# Side-chain edits in a minibinder against a bacterial flavoprotein domain-containing protein

Target, a bacterial flavoprotein domain-containing protein: MKVVVGIGGSVAAYKACILVRRLVRAGSEVRCVLTENGAKMVSATALAALSRNPVLTDLFDSGQWEMAHLSLASWAERVVVAPASADLLSRLAAGRAGGPVECVVLSTKAPVFVAPAMDTDMWSHPATQANVERLRAFGCRILGPTEGELASGRIGMGRLLEPEEIARAVLA

Starting binder: GDDDDDEDLTEAEKALKKKLKKKLKKLLLEKGSFDSVAEIVHRAYQAGSPKAKKIATNIFVEVLKKADAKEEAN

Co-folded model of the target and the binder:
């Protein structure tokens, strides 16, 4: 199965490495797209090694970027955004085309899965919940989040759904 | 490669690299160890200077290559 993995700027971003490995071991072809903030949290080099494909990190860094995100959008049979930070959720819900993950999501005809991860106060905020409902209205499938220990040290709703569960949902 | 990166390492950085490699190799022998490896590398990546991030990334890629080679031998 051809899977695009979009990776947002969350402390859970390293779990995208776990997700990518599970997808590749299940026989999927995986190509990663990494937000600017995601690149601060997880290594693009590590993701490239895990997926055995180049990682798309910048909308306009190379002269061939426009073709790259359109190519990924048409190549994908599934698109999963994991983790989706609160910021990335808002950008997707607003239909923005300001970054590489947003552009793939707007351009693809493939099913889109979104796995949120953030602190519990951000998750419960009405603005975040409205963004999630807009994504559902767009036909996106929301995966998690779950209750558990968060980076703040608090226990609450906002933990990234486990990569194995994300992979099962995407490949089903 | 990773040999080129070793030329510029301080003694403290060499010790950290050696300690991380040993710990991660041991964890790869255990079922479910990749998730633990990814978390340990992530913590090293987040805590580090640009050089420490490169060291953590290189170790992770090396460990991954060894894990993939073992799986293909099965």
């Amino acid at each position: 199965m051809k899977v695009v993995v979009g990776i947002g700027g969350s402390v859970a971003a390293y779990k995208a490495c776990i997700l990518v490995r599970r997808l590749v071991r299940a026989g999927s072809e995986v190509r990663c797209v990494l937000t600017e903030n995601g690149a601060k949290m997880v290594s693009a080099t590590a993701l490239a090694a895990l997926s055995r494909n180049p990682v798309l990190t910048d909308l306009f860094d190379s002269g061939q970027w426009e073709m790259a995100h359109l190519s990924l959008a048409s190549w994908a049979e599934r698109v999963v955004v994991a983790p989706a930070s609160a910021d990335l959720l808002s950008r997707l819900a607003a239909g923005r085309a300001g970054g590489p993950v947003e552009c793939v999501v707007l351009s693809t005809k493939a099913p889109v899965f979104v796995a949120p991860a953030m602190d519990t106060d951000m998750w419960s905020h009405p603005a975040t919940q409205a963004n999630v409902e807009r994504l559902r209205a767009f036909g996106c499938r929301i995966l998690g989040p779950t209750e558990g220990e968060l980076a703040s040290g608090r226990i609450g709703m906002g933990r990234l759904l486990e990569p194995e569960e994300i992979a099962r949902a995407v490949l089903a | 490669g990773d040999d080129d990166d070793d030329e510029d390492l301080t003694e403290a950085e060499k010790a950290l690299k050696k300690k991380l490699k040993k710990k991660l190799k041991k964890l790869l022998l255990e079922k479910g160890s990749f998730d633990s490896v990814a978390e340990i590398v992530h913590r090293a990546y987040q805590a580090g200077s640009p050089k420490a991030k490169k060291i953590a990334t290189n170790i992770f890629v090396e460990v991954l290559k060894k894990a993939d080679a073992k799986e293909e031998a099965n």

All structures and binding outcomes here are computed predictions, with no measured affinity behind them.

Mutant 1. The edit L64->G, in the binder's third helix, is predicted to be damaging. Leucine rests against target A49 and L50, and with glycine the model cannot place the binder reliably. Removing a nonpolar side chain and loosening the helix may both contribute. The starting design remains the current lead.

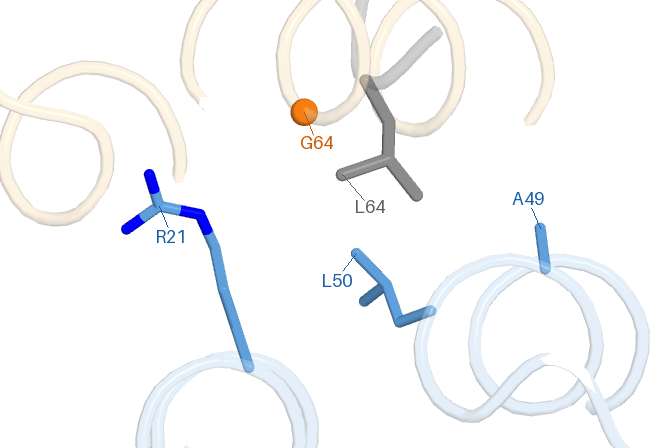
L64->G beside target R21, A49 and L50, with the old side chain in gray, the new one in orange and target residues in blue. These views use one predicted model apiece and draw its polar contacts as dashes; a bond that most other predictions lack is treated as absent in the text.

Mutant 2. With T57->V, also in the third helix, the modelled interaction gets stronger. Threonine touches target S43 and T45 and hydrogen-bonds to S43. Valine gives up the bond but keeps both neighbours, suggesting that nonpolar fit matters more here. Elsewhere, binder F34 reaches target C17 and binder D68 pairs with target R21, while binder E39 and Y45 lose some packing. This becomes the current lead.

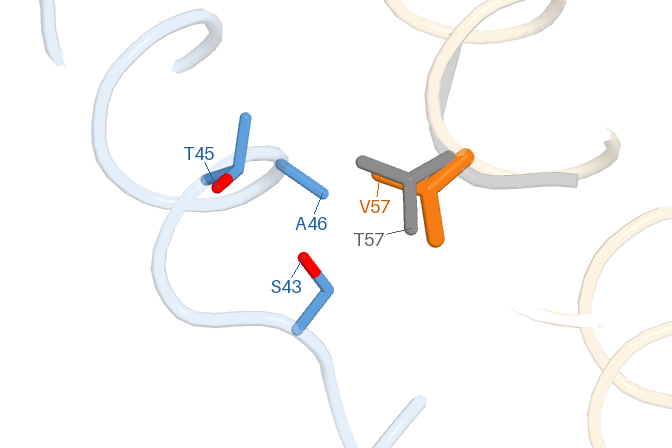
T57->V near target S43, T45 and A46.

Mutant 3. A67->D, in the third helix, makes the design less likely to bind, by the model. Alanine has no lasting contact, whereas aspartate forms salt bridges with target R21 and R25. Binder D68 and E71 also gain contact with R25, but binder F34 loses target C17. The new charge pairs may not repay that lost packing, and the edit is set aside.

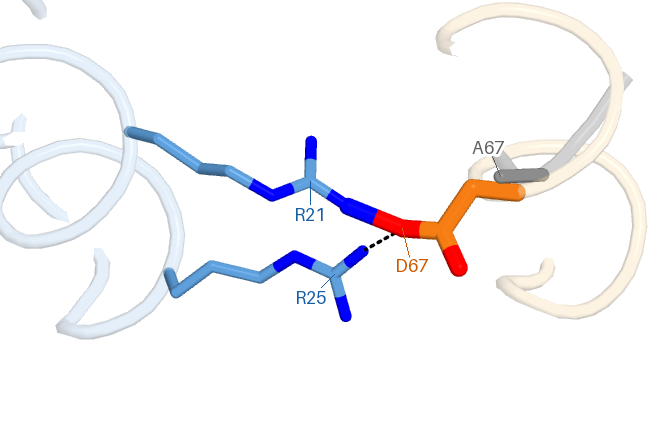
A67->D with target R21 and R25.

Mutant 4. Together, E39->D in the second helix and E71->D in the third are predicted to be very harmful. Binder position 39 only grazes target Y14 with either acid, and position 71 keeps its salt bridge to target R25. These contacts do not explain the loss, although aspartate's shorter reach and poorer helix propensity could matter. Neither edit is kept.

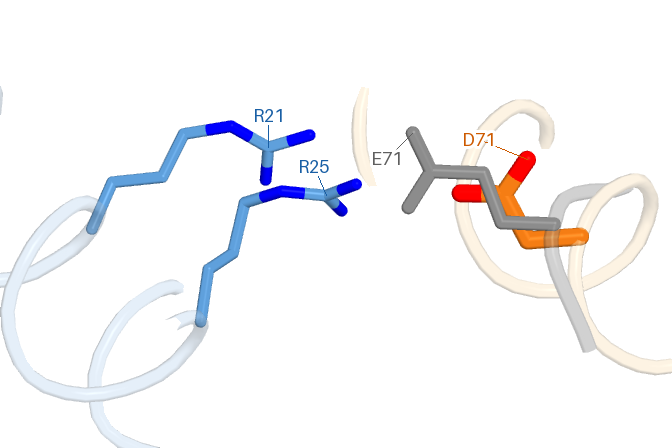
E71->D near target R21 and R25.

Mutant 5. F34->S, in the second helix, leaves the modelled interaction much weaker. The phenyl ring lies against target C17, I18, R21 and L50, a patch of largely nonpolar side chains and an arginine's aliphatic stem. A small, polar serine presumably cannot cover it, and no dependable binding arrangement emerges. The current lead stands.

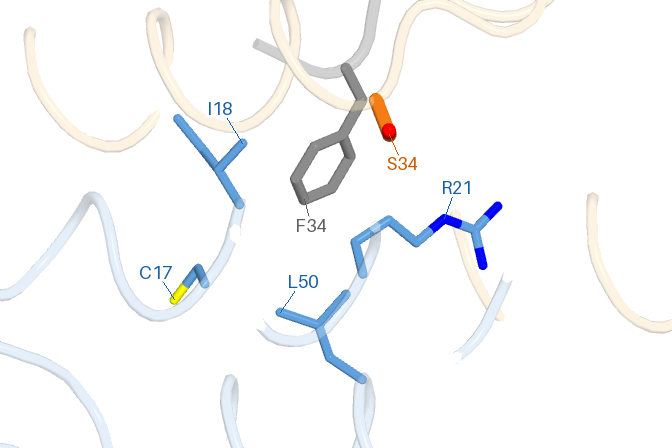
F34->S beside target C17, I18, R21 and L50.

Mutant 6. The second-helix edits F34->Q, E39->L, H42->R and Y45->D are jointly predicted to be severely damaging. In the current lead, F34 covers its nonpolar patch, H42 leans on target Y14, E39 brushes that same ring, and Y45 skims target residues 39 to 43. The mutant's placement is uncertain. Losing F34 is a plausible cause, but no edit is isolated, and all are dropped.

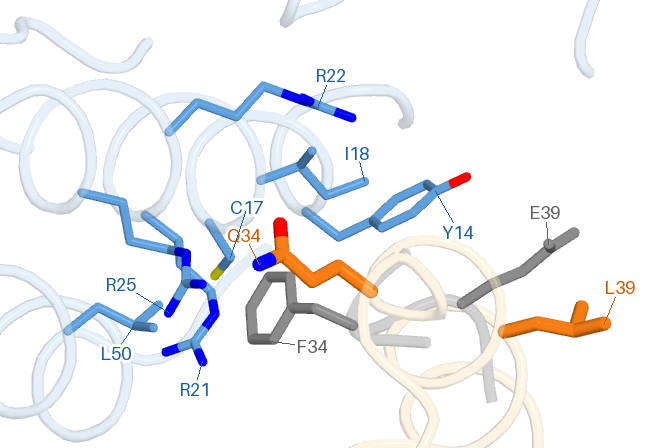
F34->Q and E39->L laid onto the earlier design's pose, near target Y14, C17, I18, R21, R22, R25 and L50.

Mutant 7. With F34->L, the design is far less likely to bind, by the model. Leucine preserves the nonpolar character of the side chain facing target C17, I18, R21 and L50, yet the binder finds no well-defined position. Hydrophobicity alone seems insufficient, so the ring's size and flat shape probably matter. F34 stays.

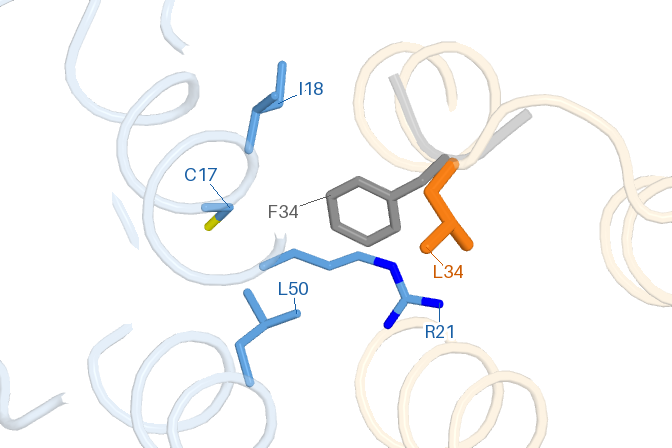
F34->L laid onto the earlier design's pose, with target C17, I18, R21 and L50.

Mutant 8. Combining F34->Y with the third-helix edit D68->Q is predicted to be very harmful. Tyrosine adds a hydroxyl to the ring on the nonpolar patch, while glutamine removes the charge that pairs with target R21 and R52. The model again fails to settle on a complex. Either edit could be responsible, and neither is retained.

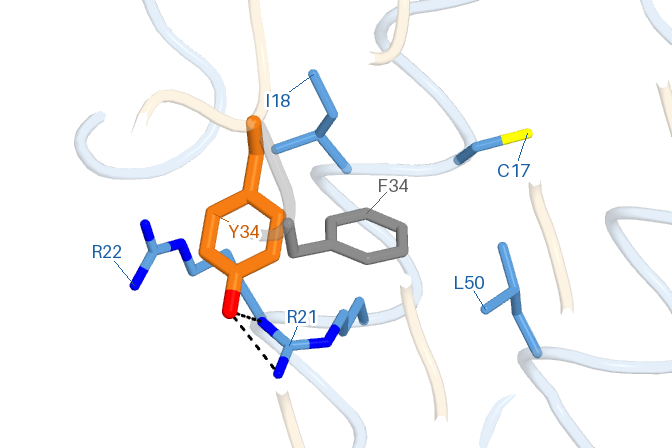
F34->Y among target C17, I18, R21, R22 and L50.

Mutant 9. Y45->M, in the second helix, weakens the modelled interaction. Tyrosine lies lightly along target A39, K40, M41, V42 and S43, whereas methionine settles against S43 alone. A broad ring may suit this stretch better than a flexible chain, even when its contacts are faint. The current lead is unchanged.

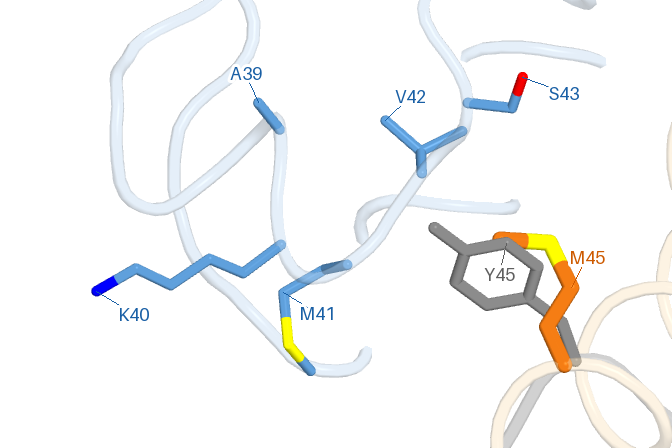
Y45->M alongside target A39, K40, M41, V42 and S43.

Mutant 10. S33->D, in the loop just before the second helix, is predicted to be advantageous. Neither residue holds a contact with the target, so the interface offers no direct explanation. Aspartate might stabilize the start of the helix or be drawn toward the target's arginines from a distance. The mutant becomes the current lead.

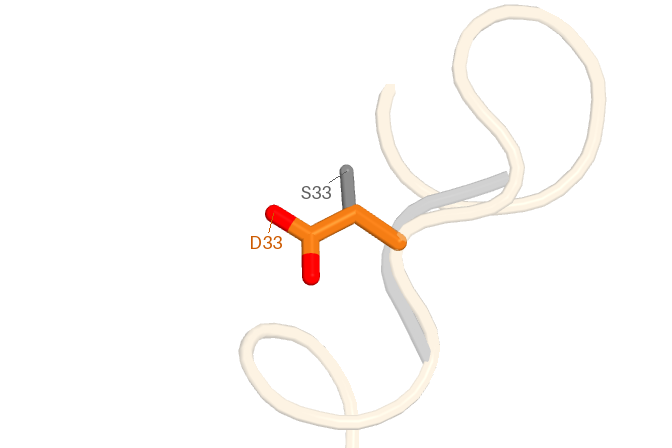
S33->D, with no target residue close enough to be drawn.

Mutant 11. H42->S and Q46->V, both in the second helix, make the design more likely to bind, by the model. Serine keeps histidine's contact with target Y14. Valine replaces a hydrogen bond to the backbone of target M41 with nonpolar contact to that residue. Binder Y45 gains a hydrogen bond to the backbone of target A39, while binder A38 loses target I18. Smaller side chains may let this end of the helix seat better, though their separate effects are unknown. Both are carried forward.

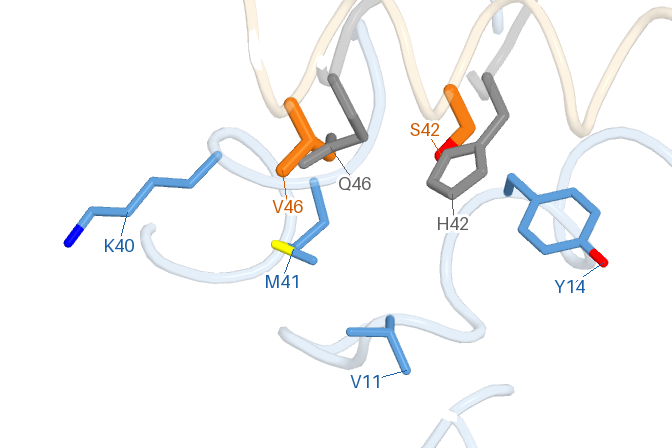
H42->S and Q46->V near target V11, Y14, K40 and M41.

Mutant 12. The pair E39->I and E71->W is predicted to be harmful. Isoleucine touches target Y14, as glutamate does in the current lead. Tryptophan lies against target R25 but cannot keep the salt bridge. That loss may outweigh the contacts gained by binder A38, L64 and D68 with target I18, A49 and R21, respectively, though isoleucine could share the blame. Both edits are discarded.

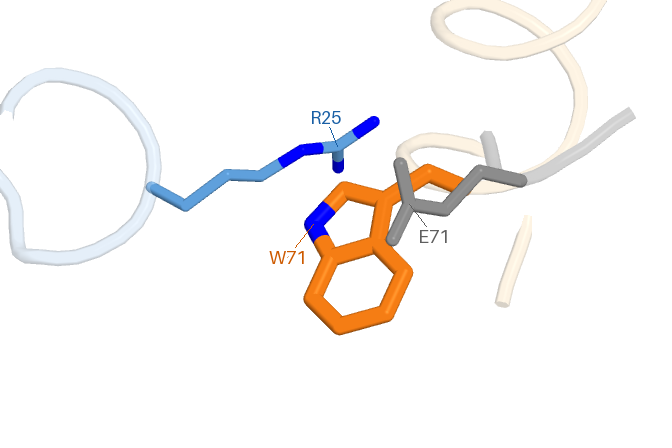
E71->W beside target R25.

Mutant 13. With F34->Y, E39->D, L64->V and E71->Q, the modelled interaction gets much weaker. Tyrosine leaves target C17 and L50, touches I18, R21 and R22, and hydrogen-bonds to R21, suggesting that its hydroxyl draws the ring toward polar partners. Aspartate loses target Y14, valine touches target R21 as well as L50, and glutamine trades the salt bridge to target R25 for a hydrogen bond and packing. Binder F60 and D68 gain contacts, but binder D35 comes near the like-charged target E162. No single cause can be assigned, and the current lead stands.

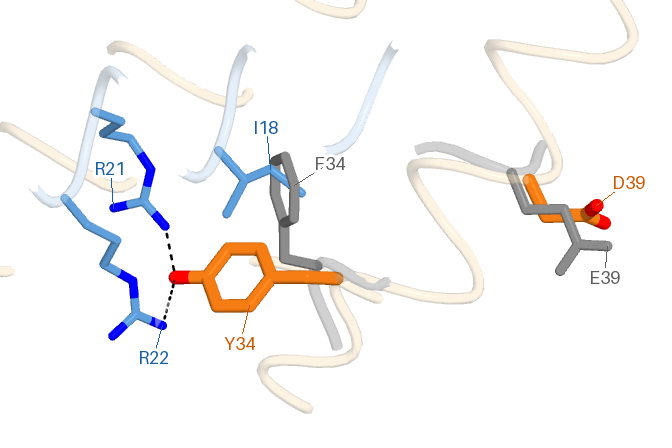
F34->Y and E39->D near target I18, R21 and R22, with the old binder laid onto the new pose.

Mutant 14. A38->I and E39->K in the second helix, with L64->N and A67->D in the third, are predicted to be helpful as a set. Where alanine only skims target Y14, C17 and I18, isoleucine fits against all of them. Lysine keeps the contact with Y14, while asparagine merely brushes target A49 and L50, giving up leucine's firmer hold on L50. Aspartate bridges to target R21 and R25, binder D68 and E71 gain contact with R25, and binder E72 pairs with target R52.

The fuller packing at position 38 is an attractive explanation, but it is not tested alone. A67->D is unfavourable by itself in mutant 3, so it is either carried by the other edits or useful only in this setting. The whole set enters the current lead.

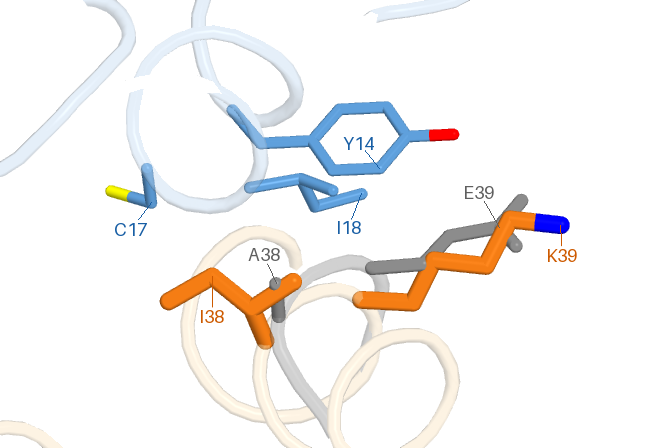
A38->I and E39->K with target Y14, C17 and I18.

Mutant 15. After K39->R and Y45->K, both in the second helix, the design is less likely to bind, by the model. Arginine preserves the contact with target Y14. Lysine at 45 loses tyrosine's hydrogen bond to the backbone of target A39 and its packing along M41, V42 and S43. That loss is the likelier cause, in keeping with mutant 9. Neither edit is adopted.

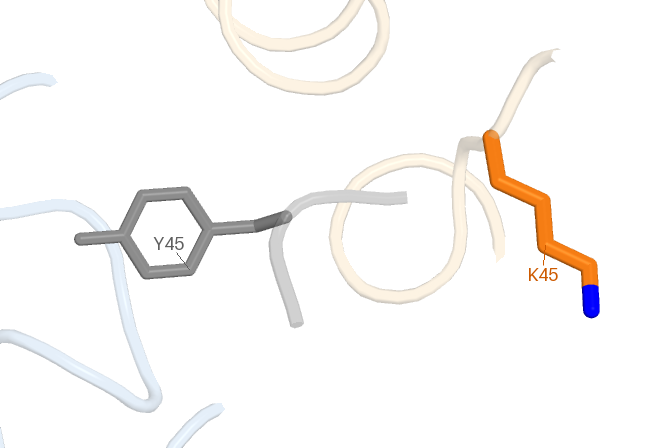
Y45->K with the old binder laid onto the new pose and no target residue close enough to be drawn.

Mutant 16. K39->H is predicted to be tolerated, with no clear gain or loss. Histidine lies against target Y14 just as lysine does, suggesting that this contact needs neither a long chain nor a full positive charge. The current lead keeps lysine.

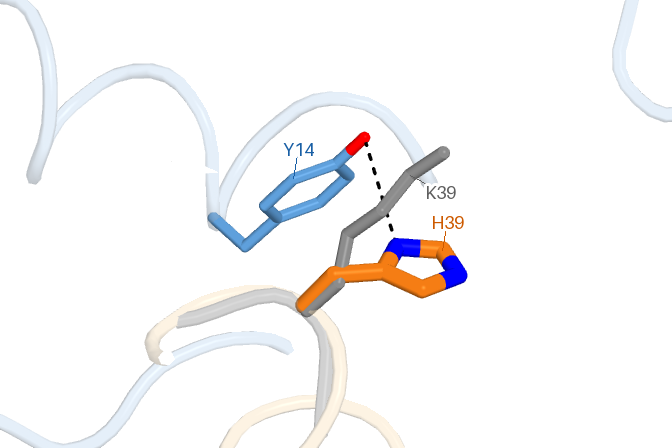
K39->H beside target Y14.

The best design overall is mutant 14, which carries S33->D, A38->I, E39->K, H42->S, Q46->V, T57->V, L64->N and A67->D. It is far more likely to bind than the starting design, by the model, and its interface is predicted with confidence.

Final binder: GDDDDDEDLTEAEKALKKKLKKKLKKLLLEKGDFDSVIKIVSRAYVAGSPKAKKIAVNIFVEVNKKDDAKEEAN

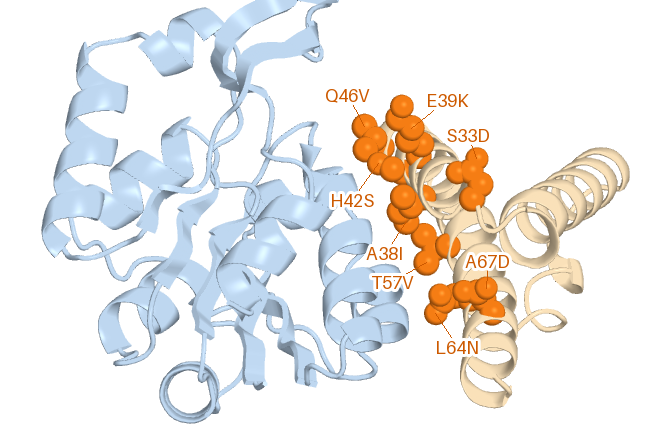
The final complex, with the target in pale blue, the binder in pale orange and side chains that differ from the start as orange spheres.

Against this target, the predictions favor a nonpolar centre with acidic residues along one edge. Binder F34 is the clearest requirement, covering target C17, I18, R21 and L50, and every mutant that replaces it fares much worse. Beside it, the best design has I38 against target Y14, C17 and I18. Compact nonpolar side chains suit binder position 57, over target S43 and T45, and apparently position 46, by target M41. Binder F60 and V61, never edited, cover target A46, A49 and L50. Tyrosine is preferred at binder position 45, where it can both lie along target M41 to S43 and hydrogen-bond to the backbone.

At the edge, binder D67, D68, E71 and E72 meet target R21, R25 and R52, and D33 is favored without any direct contact. Facing target Y14, lysine and histidine serve about equally at binder position 39, and serine suffices at 42.

The predictions argue against replacing F34 or Y45 and against glycine at 64. On the weaker evidence of combined edits, they also disfavor aspartate at 39 and replacing D68 or E71. Added salt bridges do not guarantee a predicted gain, and seem best pursued with the nonpolar packing intact.